# Fitting a minibinder to a tetracycline repressor-like domain

A tryptophan sat amid the modelled binding site, with leucines to one side of it and a phenylalanine, a methionine and a tyrosine to the other. It belonged to the target, a tetracycline repressor-like C-terminal domain-containing protein from the Terrabacteria group.

Target sequence: MLEFSTRLCVSLLTDAFDQFRPMLAALPLRDAFYYYLTGGVEWSQTLMGLIQFFGRAAYQGDPVLAEKVVRPVANAMRETMREILLAAQARGELRPDLDLEAAARAINAWMIALGDSQLLPYLNTYFQVSDETIPFDRTLSTAIDILVRGLAPDST

Starting minibinder, 66 residues: MKKEEILRELKILIKFLSSMIEYFSDFAKEAAKSNNPEVVEMVEKFLKKLKKAKEELEEMYKKVED

A model of the two together, with the target as the first chain:
């Protein structure tokens, strides 16, 4: 039933991010952002609305779903973004004065909003990241350009 | 849990694993094009685990169906 499937999906999603994390950390920053977002969206689109149901519940603040579903997945996603940034820092791709913890949280929040706009149709009514005049890929590429340029050292 | 509910849950899980297998297969091709052998190795190891998990769920589906 729904509760059983939910726990398995949460476990599979967190395991996927745990396994994906070192793969993403090994990529150049631009590619890491791209695959981070597209992976989550692609996987979720085939779950027949289960992710849409739990995403909607997260925005409404259902305390049981927030604790049992949203928090474990969100924690795995945030740690993945942190590892992406740590690896980029080690490669010299980040400005030296960057608050890496705050950056990981801010970037992850933006990436989640972009992905949710594709998974939760009512959110895209509000955020309008894509429509018949602008495809999602164009908005995503631009967001990644903004992030990479904003994170890079001032005079590389 | 009823038989039809169990089959429905297994189908959801199998579709989810299929989606991940497809995505990571494409990712491995892109990593190979970019000459990232370390990434290719990590992805292939993960794909093997996903495919085995999917096969086990498909076998379970058939056992429950019967």
């Amino acid at each position: 039933m729904l509760e059983f499937s939910t726990r398995l999906c949460v476990s599979l999603l967190t395991d996927a991010f745990d396994q994906f994390r070192p793969m993403l950390a090994a990529l150049p920053l631009r590619d890491a952002f791209y695959y981070y977002l597209t992976g989550g969206v692609e996987w979720s689109q085939t779950l027949m609305g289960l992710i849409q149901f739990f995403g909607r519940a997260a925005y409404q603040g259902d305390p049981v779903l927030a604790e049992k579903v949203v928090r474990p997945v969100a924690n795995a996603m945030r740690e993945t973004m942190r590892e992406i940034l740590l690896a980029a820092q080690a490669r010299g791709e980040l400005r030296p004065d960057l608050d890496l913890e705050a950056a990981a949280r801010a970037i992850n929040a933006w990436m989640i909003a972009l992905g949710d706009s594709q998974l939760l149709p009512y959110l895209n009514t509000y955020f309008q990241v894509s429509d018949e005049t602008i495809p999602f890929d164009r908005t995503l590429s631009t967001a990644i350009d903004i992030l990479v340029r904003g994170l890079a050292p001032d005079s590389t | 849990m009823k038989k039809e509910e169990i089959l429905r849950e297994l189908k959801i899980l199998i579709k989810f694993l299929s989606s991940m297998i497809e995505y990571f297969s494409d990712f491995a091709k892109e990593a190979a094009k970019s000459n990232n052998p370390e990434v290719v190795e990590m992805v292939e190891k993960f794909l093997k685990k996903l495919k085995k998990a999917k096969e086990e769920l498909e076998e379970m589906y058939k056992k429950v169906e019967d």

All structures and changes in binding described here were predicted, not measured.

The binder's first helix met that tryptophan, target W43, with F16, M20, Y23 and F24, while its second helix lay against target Q19, P22 and M23. Each step made one or more replacements in the best design so far.

## Step 1: L13->Q, F16->W and M42->F

Together, L13->Q, F16->W and M42->F gave a far poorer predicted binder and were discarded. Binder L13 had rested on target L8, binder F16 among target L12, L13, W43 and L47, and binder M42 on target P22 and M23. The variant could not be placed reliably, so its contacts were unknown, and no single replacement could be blamed.

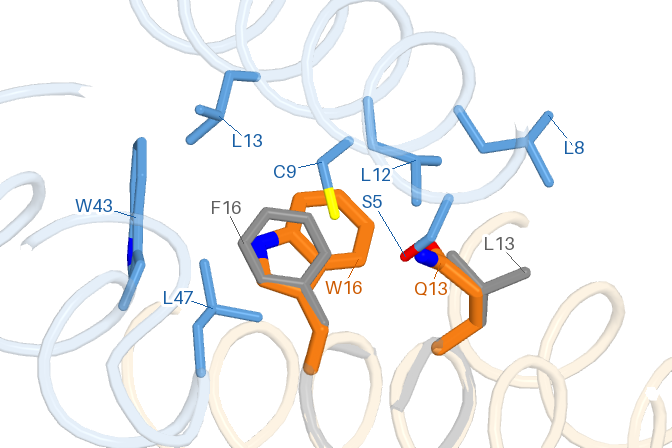
F16->W and L13->Q overlaid on the earlier pose, with old side chains gray, new ones orange and target residues, including L8, L12 and W43, blue. These views use one predicted model apiece and draw its polar contacts as dashes; a bond that most other predictions lack is treated as absent in the text.

## Step 2: F16->L

F16->L made a better predicted binder and was kept. The leucine retained target L12, W43 and L47 and exchanged target L13 for C9, while binder M20 newly reached target L12 and L13. The smaller side chain may have let the first helix settle more closely into this hydrophobic patch.

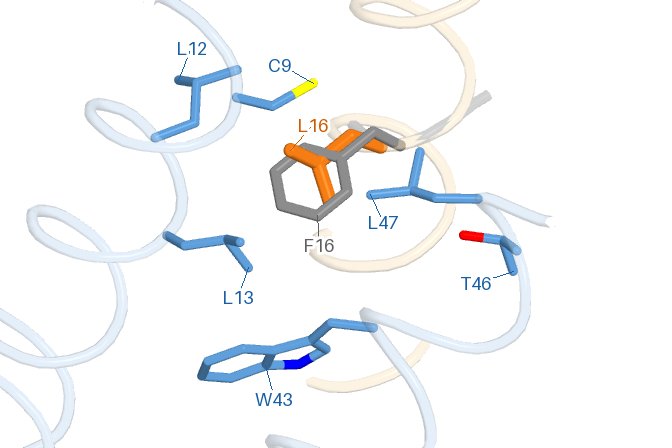
F16->L among target C9, L12, L13, W43 and L47.

## Step 3: E30->N

With E30->N, the design was a poorer predicted binder, so the glutamate stayed. Both side chains only grazed target Y35 from the first helix. A negative charge was removed, but the contacts did not explain the decline.

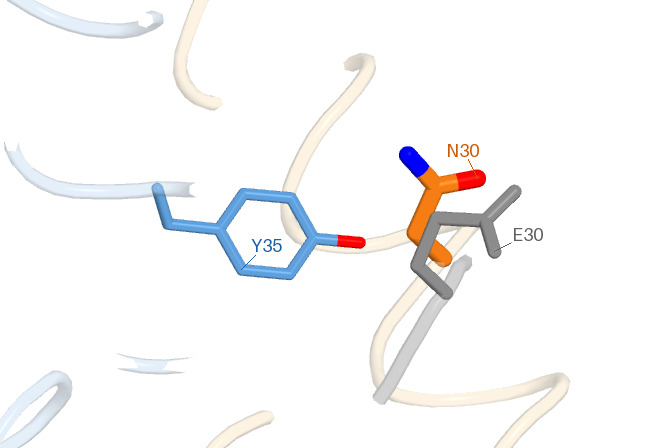
E30->N beside target Y35.

## Step 4: E9->R and L13->F

The pair E9->R and L13->F produced a far poorer predicted binder and was dropped. Binder E9 had hydrogen-bonded to the side chain and backbone of target S5, and binder L13 had touched target L8. No dependable model of the new complex emerged. Charge reversal, added bulk or both could have been responsible.

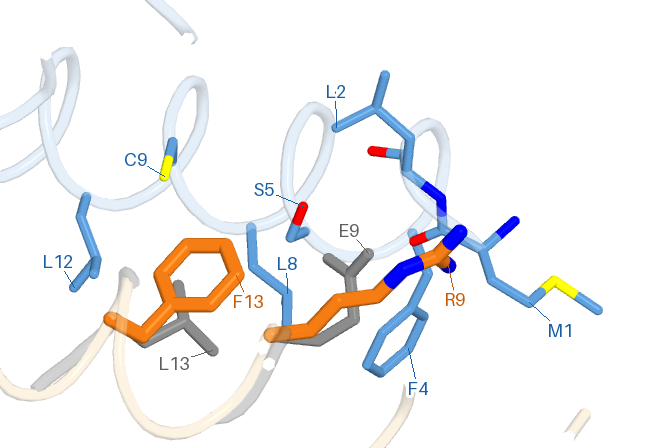
E9->R and L13->F overlaid on the earlier pose, near target M1, S5 and L8.

## Step 5: D26->R

D26->R yielded a better predicted binder and was carried forward. The aspartate, in the first helix, had made no lasting contact, whereas arginine formed a salt bridge with target E42. Its longer reach and positive charge probably accounted for the gain.

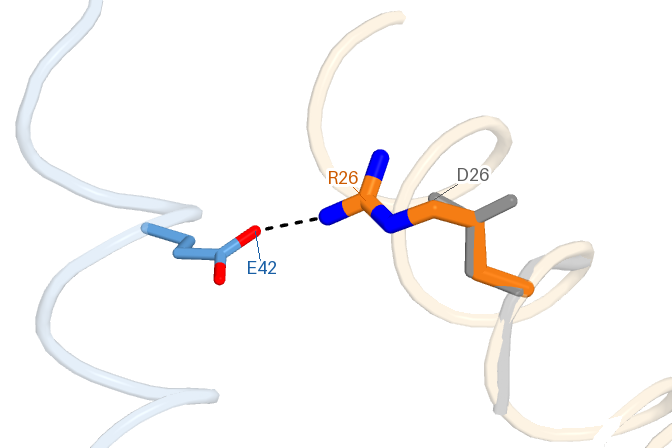
D26->R beside target E42.

## Step 6: L17->R

L17->R left a poorer predicted binder and was not kept. Arginine still lay against target L12, and binder S19 gained a hydrogen bond to target T46. However, binder E9 lost its bond to the backbone of target S5, and binder L16 and M20 parted from target C9 and L13, respectively. A charge beside the hydrophobic patch may have shifted the helix.

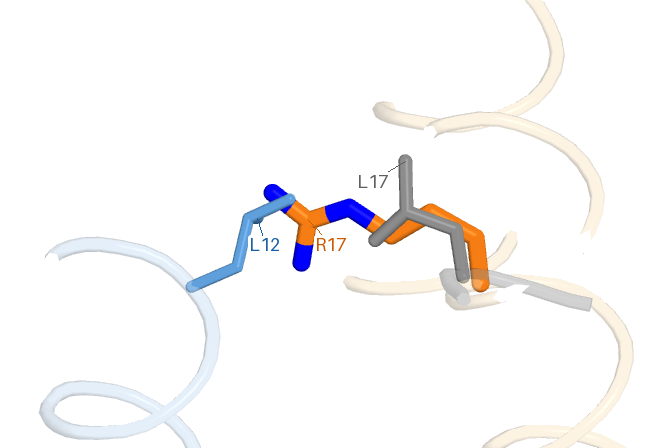
L17->R beside target L12.

## Step 7: E9->V

The E9->V variant was a poorer predicted binder and was set aside. Valine touched target M1 and S5, but its hydrocarbon side chain could not reproduce the glutamate's hydrogen bonds to target S5. Those bonds appeared to be worth more than nonpolar contact here.

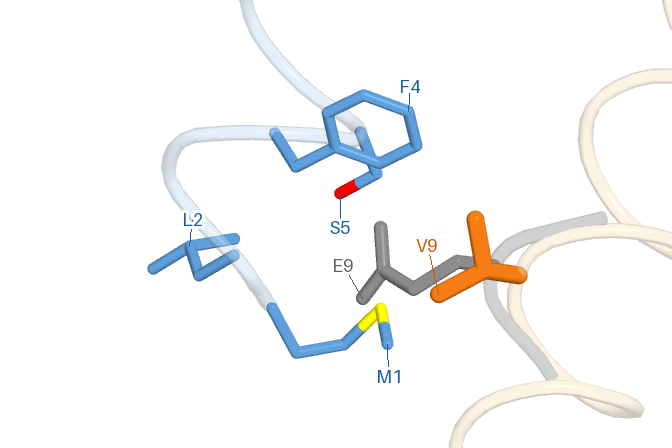
E9->V near target M1, L2, F4 and S5.

## Step 8: I12->W

I12->W resulted in a poorer predicted binder, and isoleucine remained. It had skimmed target C9, L47 and L50, while tryptophan only brushed the leucines. Binder L16 also lost target C9, and binder M20 lost target L12. The large ring seemed to disturb neighbouring packing without adding much of its own.

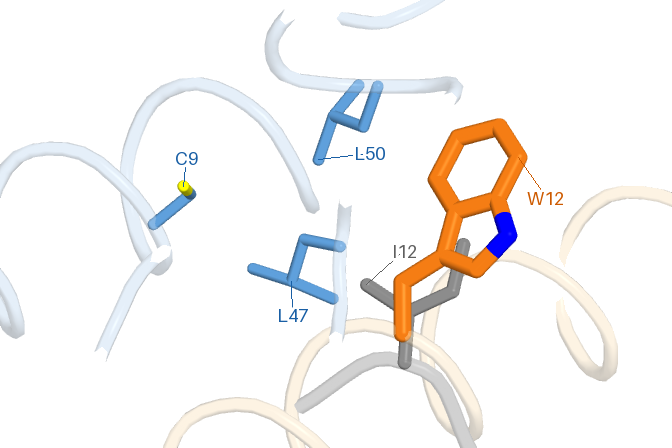
I12->W near target C9, L47 and L50.

## Step 9: E5->K, E9->W and Y23->K

Combining E5->K, E9->W and Y23->K gave a far poorer predicted binder, which was abandoned. Binder E5 had no regular partner, but binder E9 had bonded to target S5, and binder Y23 had nestled among target F20, T38, G39, E42 and W43. The variant's position on the target was uncertain. Losing either set of interactions was plausibly costly, but the effects could not be separated.

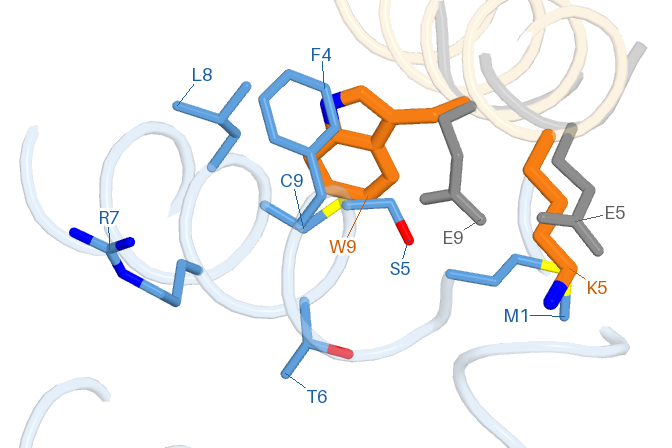
E9->W and E5->K overlaid on the earlier pose, near target M1, F4 and S5.

## Step 10: L13->P and Y23->F

L13->P with Y23->F made a better predicted binder, and both entered the best design so far. Proline preserved the contacts with target L8 and C9. Phenylalanine gave up the tyrosine's hydrogen bonds to target T38 and the backbone of Y35 and G39, but held nearly the same pocket and now packed against target Y35.

Near the start of the helix, binder M1 met target M1, binder L10 met target F4, and the packing of binder E9 moved from target S5 to L2. Proline often bends a helix and may have repositioned this segment, although neither replacement was tested alone.

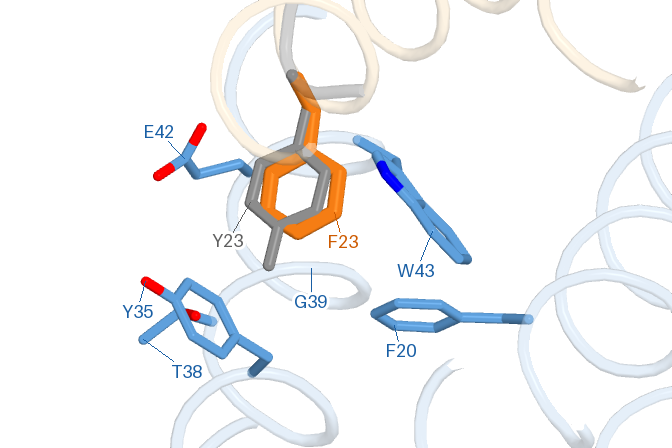
Y23->F among target F20, Y35, T38, G39, E42 and W43.

## Step 11: F27->Y and F46->S

After F27->Y and F46->S, the design was a far poorer predicted binder, and neither was retained. Binder Y27 kept the old ring's partners, target F20, M23, L27 and Y35, and added a hydrogen bond to the backbone of target M23. On the second helix, binder F46 had covered target D15, A16, Q19 and M23, whereas serine reached only Q19, to which it hydrogen-bonded.

Several first-helix contacts also disappeared. The new hydrogen bonds may have been too little to offset the lost packing, though either replacement could have contributed to the decline.

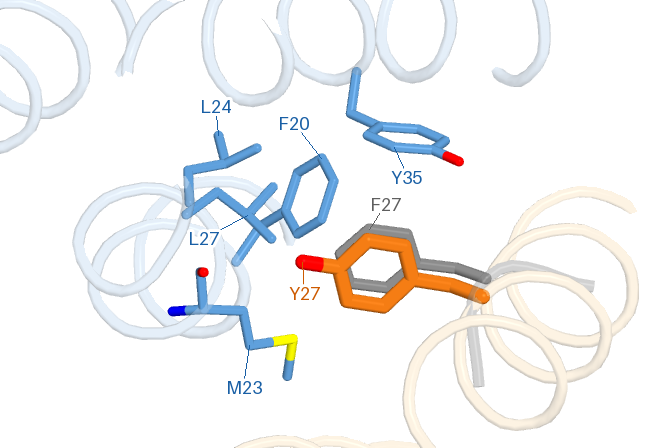
F27->Y among target F20, M23, L27 and Y35.

## Step 12: F24->L

F24->L alone produced a far poorer predicted binder and was rejected. The phenylalanine had spanned target F20, M23 and W43, but leucine reached only F20. A new contact between binder F23 and target T38 did not compensate. The same exchange had helped at binder position 16, but this position apparently needed the full breadth of a ring.

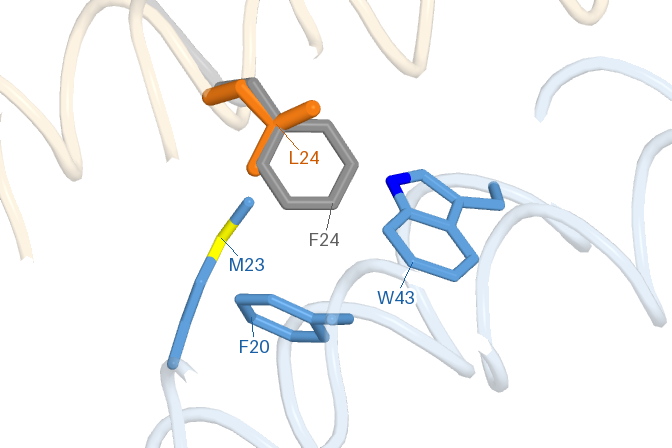
F24->L beside target F20, M23 and W43.

## Step 13: I12->V, S19->A and K49->R

I12->V, S19->A and K49->R left predicted binding about the same and were not adopted. Valine kept target S5 and added L50, while alanine stayed against target W43 without the serine's hydrogen bond to its backbone. On the second helix, arginine formed a salt bridge with target D15, where lysine had only grazed target Q19. Binder E9 and K15 lost packing against target L2 and L47, respectively. Gains and losses may have cancelled.

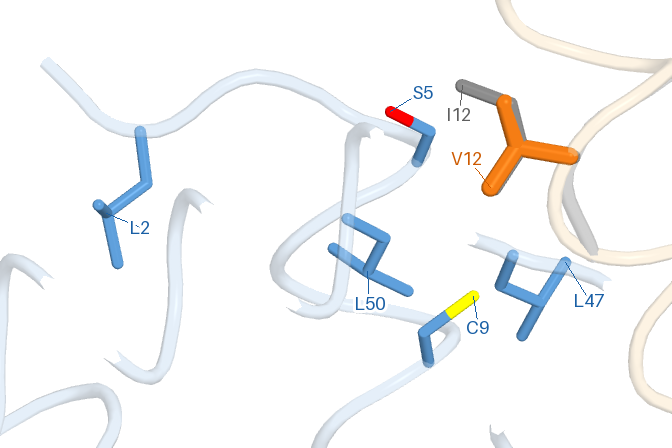
I12->V near target S5, C9, L47 and L50.

## Step 14: E30->N

E30->N, tried on the updated design, gave a comparable predicted binder and was not carried forward. Asparagine now hydrogen-bonded to target Y35, which glutamate had scarcely reached. Meanwhile, binder K15 lost target L47, and binder S19 lost its bond to the backbone of target W43. The contrast with step 3 suggested that a replacement's effect depended on the surrounding sequence.

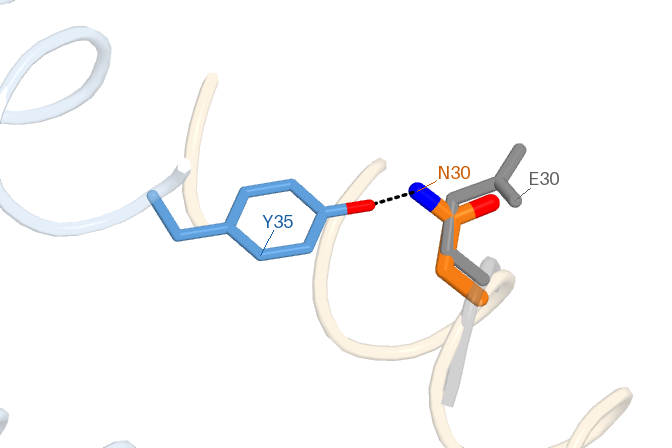
E30->N next to target Y35.

## Step 15: R8->L, V43->A and F46->Y

R8->L, V43->A and F46->Y together made a better predicted binder, and all were kept. Leucine found target L2, where arginine had lacked a stable partner. Next to it, binder E9 gained hydrogen bonds to the backbone of target E3 and F4 and packed against the latter. Binder M1 and K15 lost their contacts with target M1 and L47.

On the second helix, alanine largely withdrew from target M23. Tyrosine also left that methionine, but stayed on target A16 and Q19 and hydrogen-bonded to target D15 and the backbone of A16. The gain could have come from either helix or both.

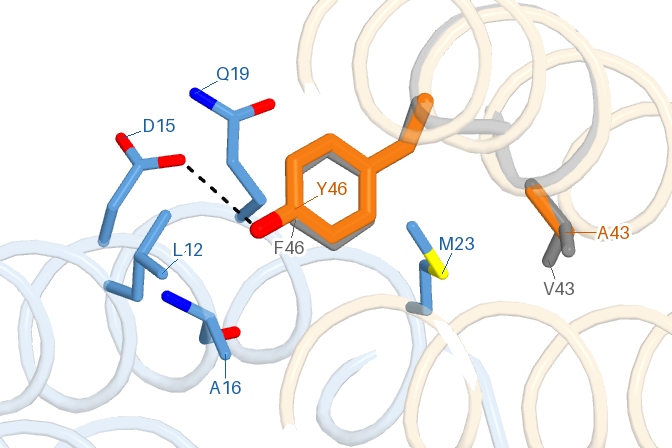
F46->Y and V43->A near target D15, A16, Q19 and M23.

## Step 16: K51->R

With K51->R, predicted binding was essentially unchanged, and lysine stayed. Neither side chain made a persistent target contact from this second-helix position, so exchanging one positive residue for another probably mattered little.

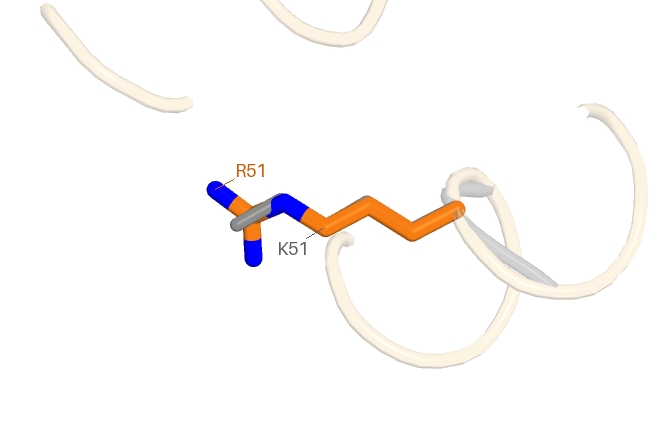
K51->R, with no target residue near enough to be drawn.

## Step 17: M20->Y

M20->Y gave a poorer predicted binder and was discarded. Methionine had fitted among target L12, L13, A16 and W43. Tyrosine hydrogen-bonded to the backbone of target L12 and L13 but no longer packed against the latter. Binder P13, L16 and F23 also lost target S5, L13 and Y35, respectively. The rigid ring may have crowded a space that suited a flexible chain.

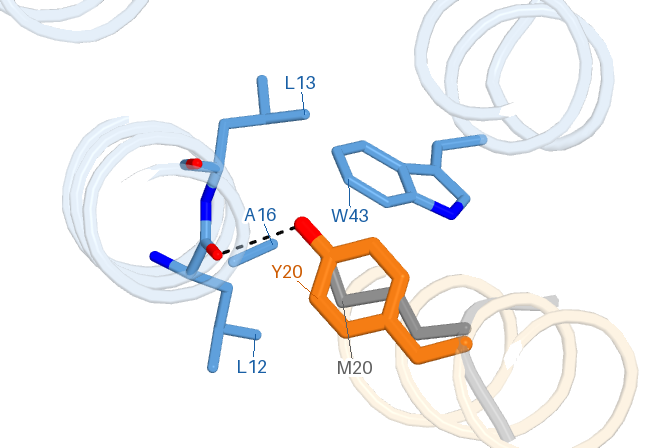
M20->Y among target L12, L13, A16 and W43.

## The resulting design

The best design overall came from step 15 and was a far better predicted binder than the start. It carried R8->L, L13->P, F16->L, Y23->F, D26->R, V43->A and F46->Y.

Final sequence: MKKEEILLELKIPIKLLSSMIEFFSRFAKEAAKSNNPEVVEMAEKYLKKLKKAKEELEEMYKKVED

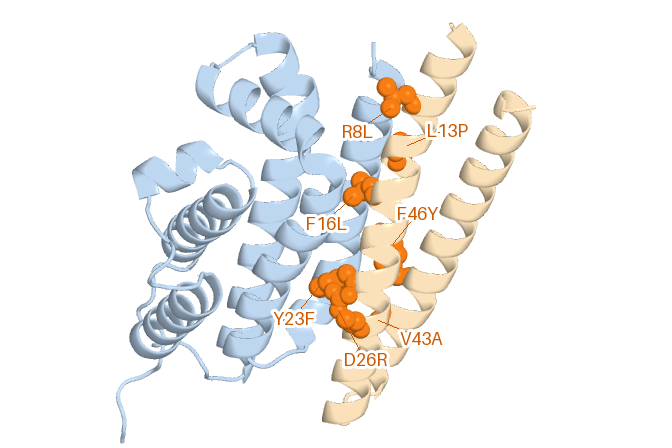
The whole final complex, with the target pale blue, the binder pale orange and side chains that differ from the start as orange spheres.

## What this target wanted from a binder

The predictions favored a hydrophobic helix face matched in size to the surface around target W43. Toward target L12 and L13, that meant leucine at binder position 16 and flexible methionine at 20. Around target F20, it meant aromatic rings at binder positions 23, 24 and 27, with the clearest evidence at 24.

At the margins, the predictions favored glutamate at binder position 9, hydrogen-bonding to the first residues of the target chain, and arginine at binder position 26, pairing with target E42. Binder L8 against target L2, binder P13 against target L8 and C9, and binder Y46 beside target D15 and Q19 were supported only as parts of combinations, as were binder F23 and A43.

The binder changes to avoid were large rings at positions 12 and 20, a positive charge at 17, loss of the glutamate at 9 and a smaller side chain at 24, and possibly also at 46. An added hydrogen bond was no assurance of a better predicted binder when packing was lost around it.